# Mutating a minibinder against a Rap1a immunity protein domain

The target is a Rap1a immunity protein domain-containing protein from Alphaproteobacteria, possibly represented here by a single domain. All structures and binding outcomes below are computed predictions, not measurements.

Target sequence: MTVDTFLQKADALEKKGMMALFASDYKLLKSEVETASGQLREERLAAEKAGKRGAYCPPATPSLGSKELLASFRTLPPARRGIQVKDALRMLLARKYPCR

Starting design: MSARLREVAEEIAEIVRGKLGPPEAKIPLLDAQARQLRIFERAIAEEDSEIIRNFLENFIRDYYNSGITDPEAQHIFALLEEGLALVKERMGLN

In silico complex, binder last:
């Protein structure tokens, strides 16, 4: 999904308080981030196997809270929010865990 | 606090914890809800009736505002109502 769609759904969930955990969109957004994270990990491992530099260099146990993720996505100007969540997540991880 | 209030509160906490999932396996989308669960779990352990009541009241308000009425939502709503009645009784409230 696009960052714009992701943020629209995340904003609607924030209005639901504790019941956000019971909303179908919560499962959808959680799955989107999990899928994107897995795909980025696969891309990084494939680049390493090919002897190439990865897009980001995380520690063994990386961490990322929803507040940090949403804040990062919200820094995108509205005109640039047509990119995929995976691409925005790649940008976030590259800033948080730069390669030396 | 009463055995039944503890049972109800612990069941609510277990349901919420299940919905959040394990902390290390996922990027938590709803950090505020995770923080509220930790506050609630501490209030159960410390038998802090005021914090328990506030949590239950706010959760019930969220239920009414959400429009979600599926069976899982109805189940936790029934627990929330019972818990609120029990904690109000413990506090000497109506």
């Amino acid at each position: 999904m696009t960052v714009d769609t992701f943020l629209q759904k995340a904003d609607a969930l924030e209005k639901k308080g504790m019941m956000a955990l019971f909303a179908s969109d919560y499962k959808l957004l959680k799955s989107e981030v999990e899928t994107a994270s897995g795909q980025l990990r696969e891309e990084r491992l494939a680049a390493e196997k090919a002897g190439k530099r990865g897009a980001y260099c995380p520690p063994a146990t990386p961490s990322l809270g929803s507040k940090e993720l949403l804040a990062s996505f919200r820094t995108l100007p509205p005109a640039r929010r047509g990119i995929q969540v995976k691409d925005a997540l790649r940008m976030l991880l590259a800033r948080k865990y730069p390669c030396r | 606090m009463s055995a039944r209030l503890r049972e109800v509160a612990e069941e609510i906490a277990e349901i919420v914890r299940g919905k959040l999932g394990p902390p290390e396996a996922k990027i938590p989308l709803l950090d505020a809800q995770a923080r509220q669960l930790r506050i609630f779990e501490r209030a159960i352990a410390e038998e802090d009736s005021e914090i328990i009541r506030n949590f239950l009241e706010n959760f019930i308000r969220d239920y009414y505002n959400s429009g979600i009425t599926d069976p899982e939502a109805q189940h936790i709503f029934a627990l929330l109502e019972e818990g609120l009645a029990l904690v109000k009784e413990r506090m000497g409230l109506n």

The helices of this 94-residue binder gather around target Met18, Met19, Leu21 and Phe22, a hydrophobic patch. The loop after the binder's first helix reaches a second surface, which includes target Tyr26, Val33, Leu64 and Ser66. All mutations are in the binder, and target residues are always labelled as such.

## Trial 1: p.Asp62Met and p.Ser66Asp

Asp62 hydrogen-bonds to the backbone of target Met18, while binder Ser66 contacts target Lys16 and Met19. The double mutant ranks lower than the starting design and is dropped. Asp66 forms a salt bridge with target Lys16, but Met62 cannot keep the hydrogen bond, which may matter more.

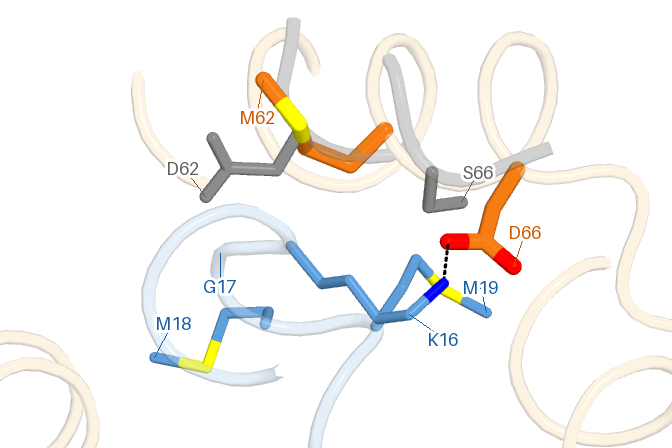
p.Asp62Met and p.Ser66Asp beside target Lys16, Met18 and Met19, with old side chains gray, new ones orange and target residues blue. Each close-up shows one of several predicted models, with close polar atoms joined by dashes; only those that persist from model to model count as bonds in the text.

## Trial 2: p.Ile27Val

Ile27 rests against target Val33 and Leu64. Predicted affinity is essentially unchanged, so the starting design remains the current lead. Valine reaches the same residues, suggesting that isoleucine's extra carbon adds little.

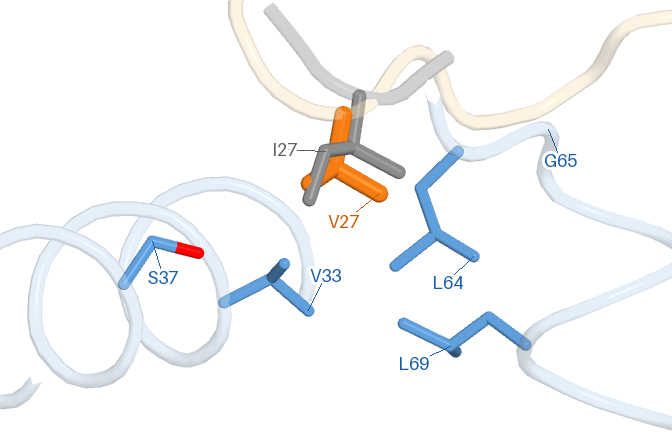
p.Ile27Val beside target Val33 and Leu64.

## Trial 3: p.Lys26Ser

Lys26 lies against target Lys30, another positive charge. The mutant ranks about level and is not kept. Ser26 touches target Glu34 instead, and removing the like-charge pairing brings no evident benefit.

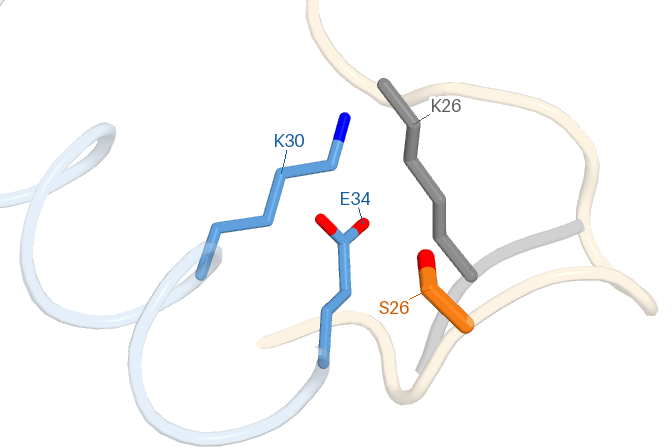
p.Lys26Ser with target Lys30 and Glu34.

## Trial 4: p.Pro28Phe

Pro28 hydrogen-bonds through its backbone to target Ser66. Predicted affinity increases, and this mutant becomes the current lead. Phe28 nestles among target Tyr26, Lys30, Val33, Ser66 and Leu69, while binder Leu29 loses some packing but pairs with the backbone of target Ser66. The ring probably fills a largely nonpolar pocket that proline cannot reach.

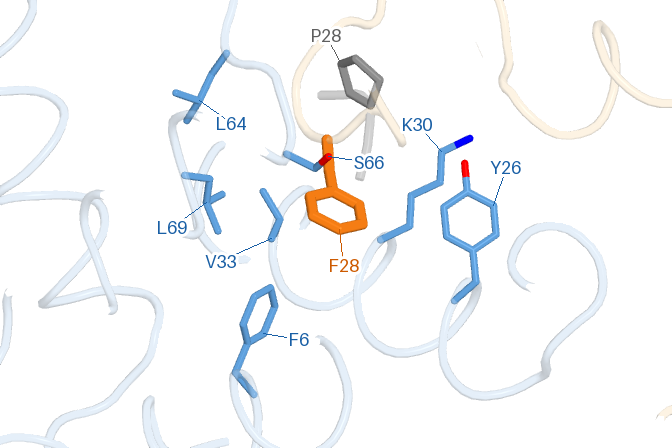
p.Pro28Phe among target Tyr26, Lys30, Val33 and Leu69.

## Trial 5: p.Ala25Gly, p.Lys26Ser and p.Ile27Phe

In the current lead, Ala25 has no lasting contact, Lys26 pairs with the backbone of target Leu64, and Ile27 touches target Val33 and Ser37. The combination is computed to be favorable, and all three mutations carry forward. Gly25 only grazes the target, Ser26 keeps the backbone bond, and Phe27 meets target Ser37, Pro62, Ser63 and Leu93. Broader aromatic packing is a plausible cause, though no mutation is isolated here.

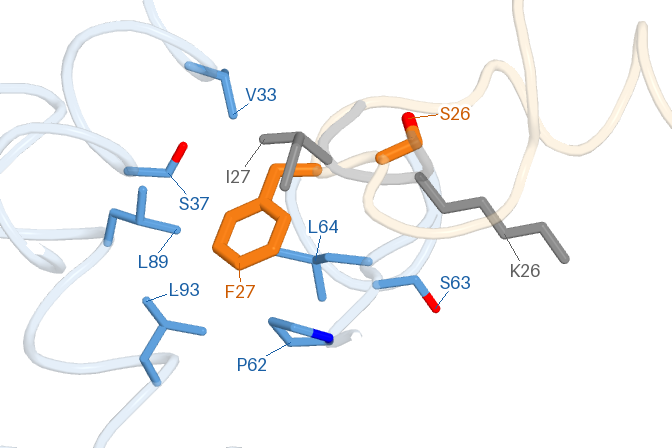
p.Ile27Phe and p.Lys26Ser near target Ser37, Pro62, Leu64 and Leu93.

## Trial 6: p.Lys19Leu and p.Phe59Leu

Lys19 lies along target Leu21 and Phe22, near the like charge of target Lys27. Phe59 covers target Met18, Met19 and Phe22. The pair scores below the current lead and is set aside. Leu19 preserves the packing, but Leu59 no longer reaches target Phe22. Thinner hydrophobic cover may outweigh a new salt bridge between binder Glu72 and target Lys27.

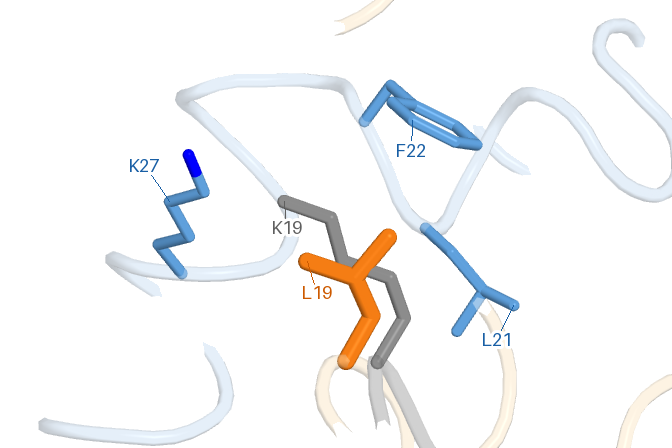
p.Lys19Leu beside target Leu21, Phe22 and Lys27.

## Trial 7: p.Leu30Val and p.Gln36Arg

Leu30 contacts target Leu21 and Tyr26, and Gln36 touches target Met18. Predicted affinity decreases, and the current lead stands. Both new residues keep those partners, yet binder backbone hydrogen bonds to target Tyr26, Lys30 and Leu64 disappear. Valine, which branches close to the backbone, may shift the loop.

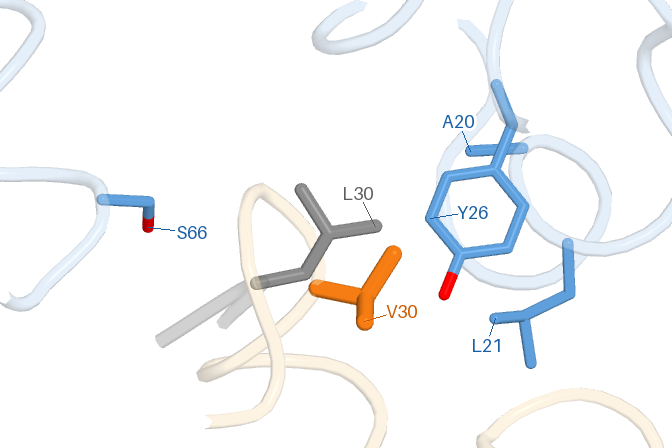
p.Leu30Val beside target Leu21 and Tyr26.

## Trial 8: p.Gly21Asn and p.Phe28Trp

Gly21 brushes target Lys30, while Phe28 occupies its pocket and pairs with the backbone of target Leu64. This variant ranks lower and is discarded. Asn21 finds no stable partner, and Trp28 loses the backbone bond along with target Phe6, Ser66 and Leu69. Tryptophan may be too bulky to seat fully, although losing glycine's flexibility could also contribute.

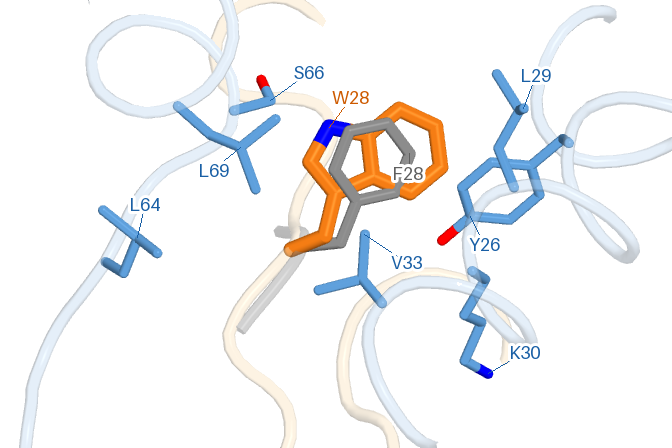
p.Phe28Trp among target Tyr26, Leu29, Val33 and Leu69.

## Trial 9: p.Gly25Arg and p.Ala73Phe

Gly25 skims target Thr61 to Ser63, and Ala73 has marginal contact with target Met19 and Phe22. The pair is computed to be strongly unfavorable and is dropped. Phe73 now presses on both residues, Arg25 holds no contact, and the bond from Ser26 to target Leu64 is lost. Added bulk at either site may displace the binder.

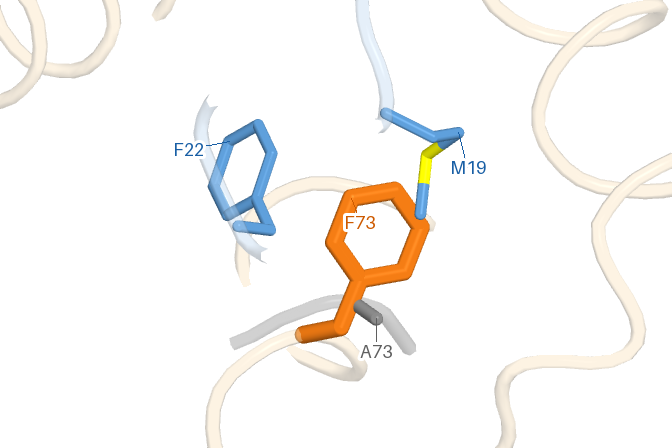
p.Ala73Phe beside target Met19 and Phe22.

## Trial 10: p.Glu24Ala

Glu24 makes only glancing contact with target Thr61. The mutation is computed to be about neutral and is not adopted. Ala24 has no persistent partner, consistent with a peripheral position.

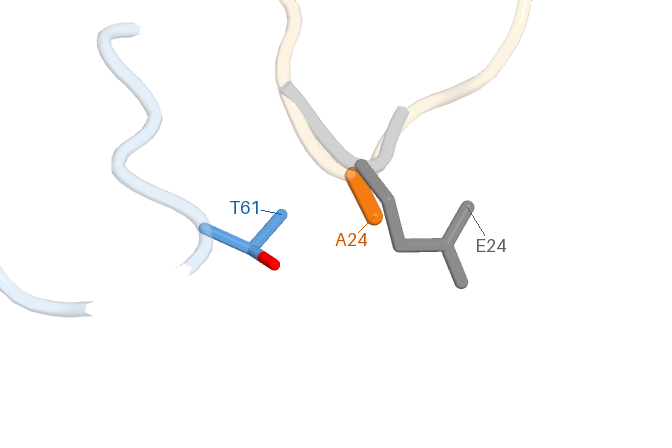
p.Glu24Ala near target Thr61.

## Trial 11: p.Phe27Ala and p.Tyr63His

Phe27 lies against target Ser37, Pro62, Ser63 and Leu93, and Tyr63 against target Met19. The variant scores below the current lead, which stays. His63 still contacts target Met19, but Ala27 scarcely reaches the target, and Phe28 loses its backbone bond to target Leu64. Removing the ring at position 27 probably loosens the loop.

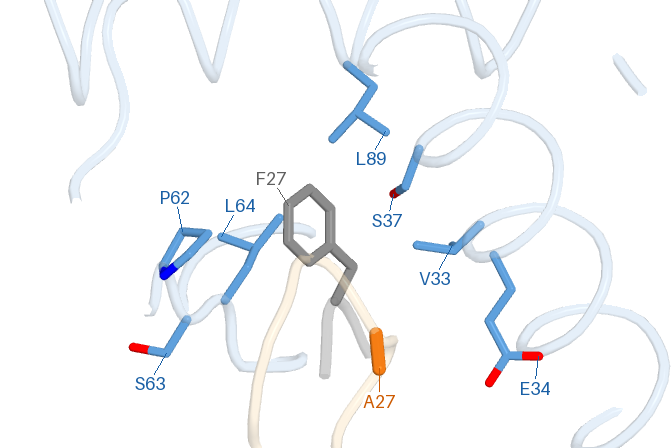
p.Phe27Ala with target Ser37, Pro62, Ser63 and Leu64.

## Trial 12: p.Leu30Ile, p.Asp62Phe and p.Ser66Gln

Leu30 sits on target Leu21 and Tyr26, Asp62 bonds to the backbone of target Met18, and binder Ser66 contacts target Lys16 and Met19. Predicted affinity decreases sharply, so nothing carries forward. Phe62 and Gln66 both engage target Lys16, but Ile30 leaves its former partners and the aspartate's hydrogen bond is gone. Backbone pairing with target Leu64 also suffers, suggesting damage at both surfaces.

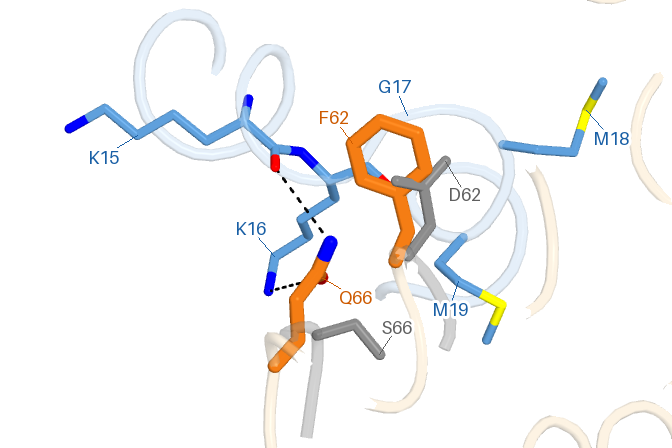
p.Asp62Phe and p.Ser66Gln beside target Lys16, Gly17, Met18 and Met19.

## Trial 13: p.Leu20Lys, p.Tyr63Met and p.Asp70Arg

Leu20 touches target Leu21 and bonds through its backbone to target Lys30. Tyr63 contacts target Met19, and Asp70 grazes target Phe22. The variant ranks far lower and is discarded. Its placement on the target is too uncertain for contacts to explain the result. Added positive charge near target Lys27 and Lys30 is one possible cause.

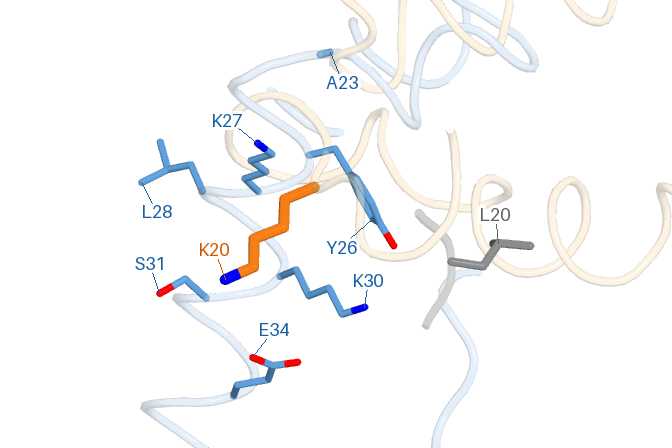
p.Leu20Lys, overlaid on the current lead's pose, near target Tyr26, Lys27 and Lys30.

## Trial 14: p.Leu30Val and p.Ile76Asn

Leu30 meets target Leu21 and Tyr26, while Ile76 leans on target Phe22. The pair scores far below the current lead and is dropped. Val30 keeps its partners, but backbone bonds to target Tyr26 and Leu64 again vanish, and Asn76 hardly reaches target Phe22. The steeper fall than in trial 7 suggests that a polar residue at position 76 adds its own cost.

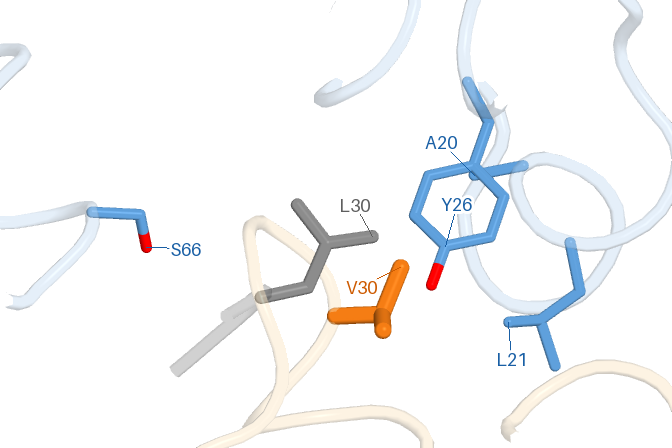
p.Leu30Val with target Ala20, Leu21 and Tyr26.

## Trial 15: p.Gly21Trp, p.Leu29Gln and p.Gln33Tyr

Gly21 lightly touches target Lys30, binder Leu29 pairs with the backbone of target Ser66, and Gln33 bonds to the backbone of target Gly17. The set is computed to be unfavorable and is not kept. Tyr33 retains its bond, but Gln29 loses the pairing. Trp21 contacts target Tyr26, Lys30, Val33 and Ser66, where it may compete with Phe28.

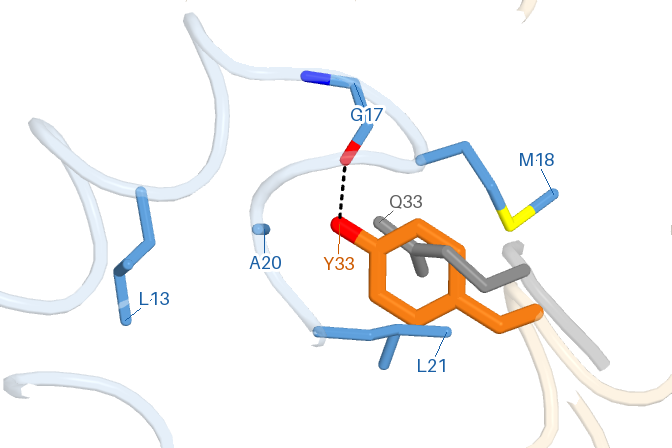
p.Gln33Tyr beside target Gly17, Met18 and Leu21.

## Trial 16: p.Leu29Val

Binder Leu29 uses its backbone to hold target Ser66. The mutant ranks about even with the current lead, which is retained. Val29 adds a backbone bond to target Leu64, perhaps offset by Phe27 losing contact with target Ser63.

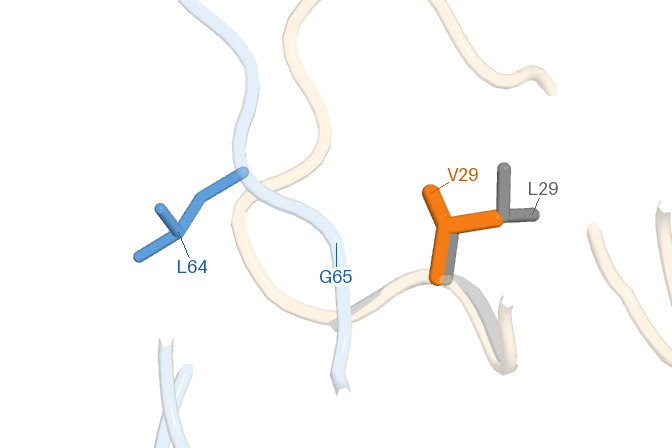
p.Leu29Val beside target Leu64 and Gly65.

## Trial 17: p.Leu29Ile and p.Tyr64Asp

Binder Leu29 hydrogen-bonds to target Ser66, whereas Tyr64 has no consistent target contact. Predicted affinity increases, making this the current lead. Ile29 pairs with the backbones of target Leu64 and Ser66 and, unlike valine, also packs against the former. Phe27 gains contacts with target Glu34 and Leu64. A snugger loop is the likely reason, although Asp64, still without a partner, could act indirectly.

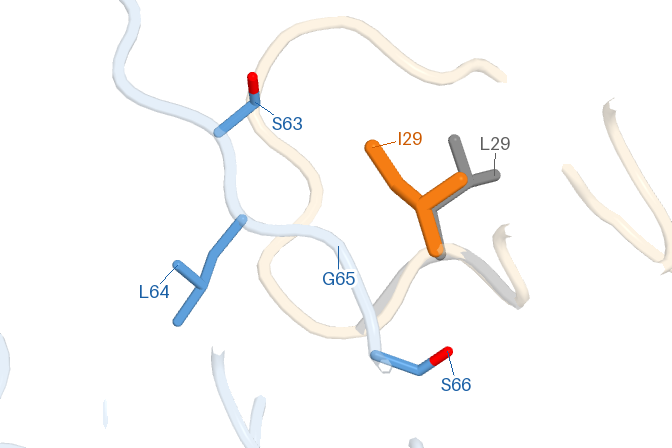
p.Leu29Ile along target Ser63, Leu64, Gly65 and Ser66.

## The resulting design

The best design overall comes from trial 17 and ranks far higher than the start, with a confidently predicted interface. It carries p.Ala25Gly, p.Lys26Ser, p.Ile27Phe, p.Pro28Phe, p.Leu29Ile and p.Tyr64Asp.

Final sequence: MSARLREVAEEIAEIVRGKLGPPEGSFFILDAQARQLRIFERAIAEEDSEIIRNFLENFIRDYDNSGITDPEAQHIFALLEEGLALVKERMGLN

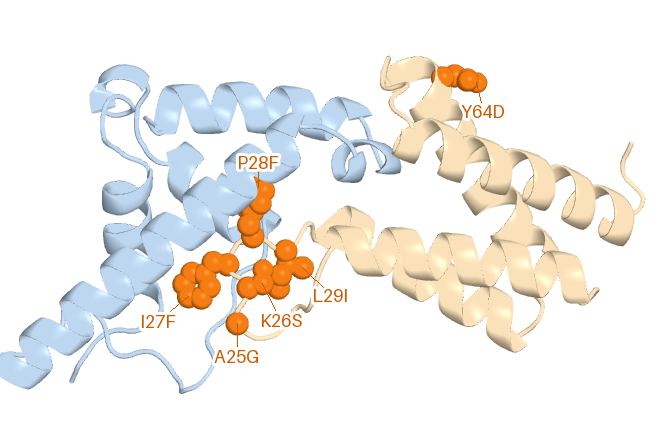
The whole final complex, with the target pale blue, the binder pale orange and side chains that differ from the start as orange spheres.

## What this target wants from a binder

The predictions favor a binder loop that pairs with the backbone of target Leu64 and Ser66 and is anchored by hydrophobic side chains. Phe28, in the pocket lined by target Tyr26, Val33 and Leu69, has the clearest support because it helps on its own. Combined mutations also point to an aromatic ring at position 27, isoleucine at 29 and leucine at 30.

Around target Met18, Met19, Leu21 and Phe22, the favored designs keep nonpolar Phe59 and Ile76, with Gln33 and Asp62 supplying hydrogen bonds to the target backbone.

The cautions all come from combined mutations and are less certain. The predictions disfavor tryptophan at binder position 28, valine or isoleucine at 30, hydrophobic replacements for Asp62, polar residues at 20, 29 or 76, and added bulk at 21, 25 or 73. Extra contacts tend not to raise predicted affinity when the loop loses its backbone pairing with the target.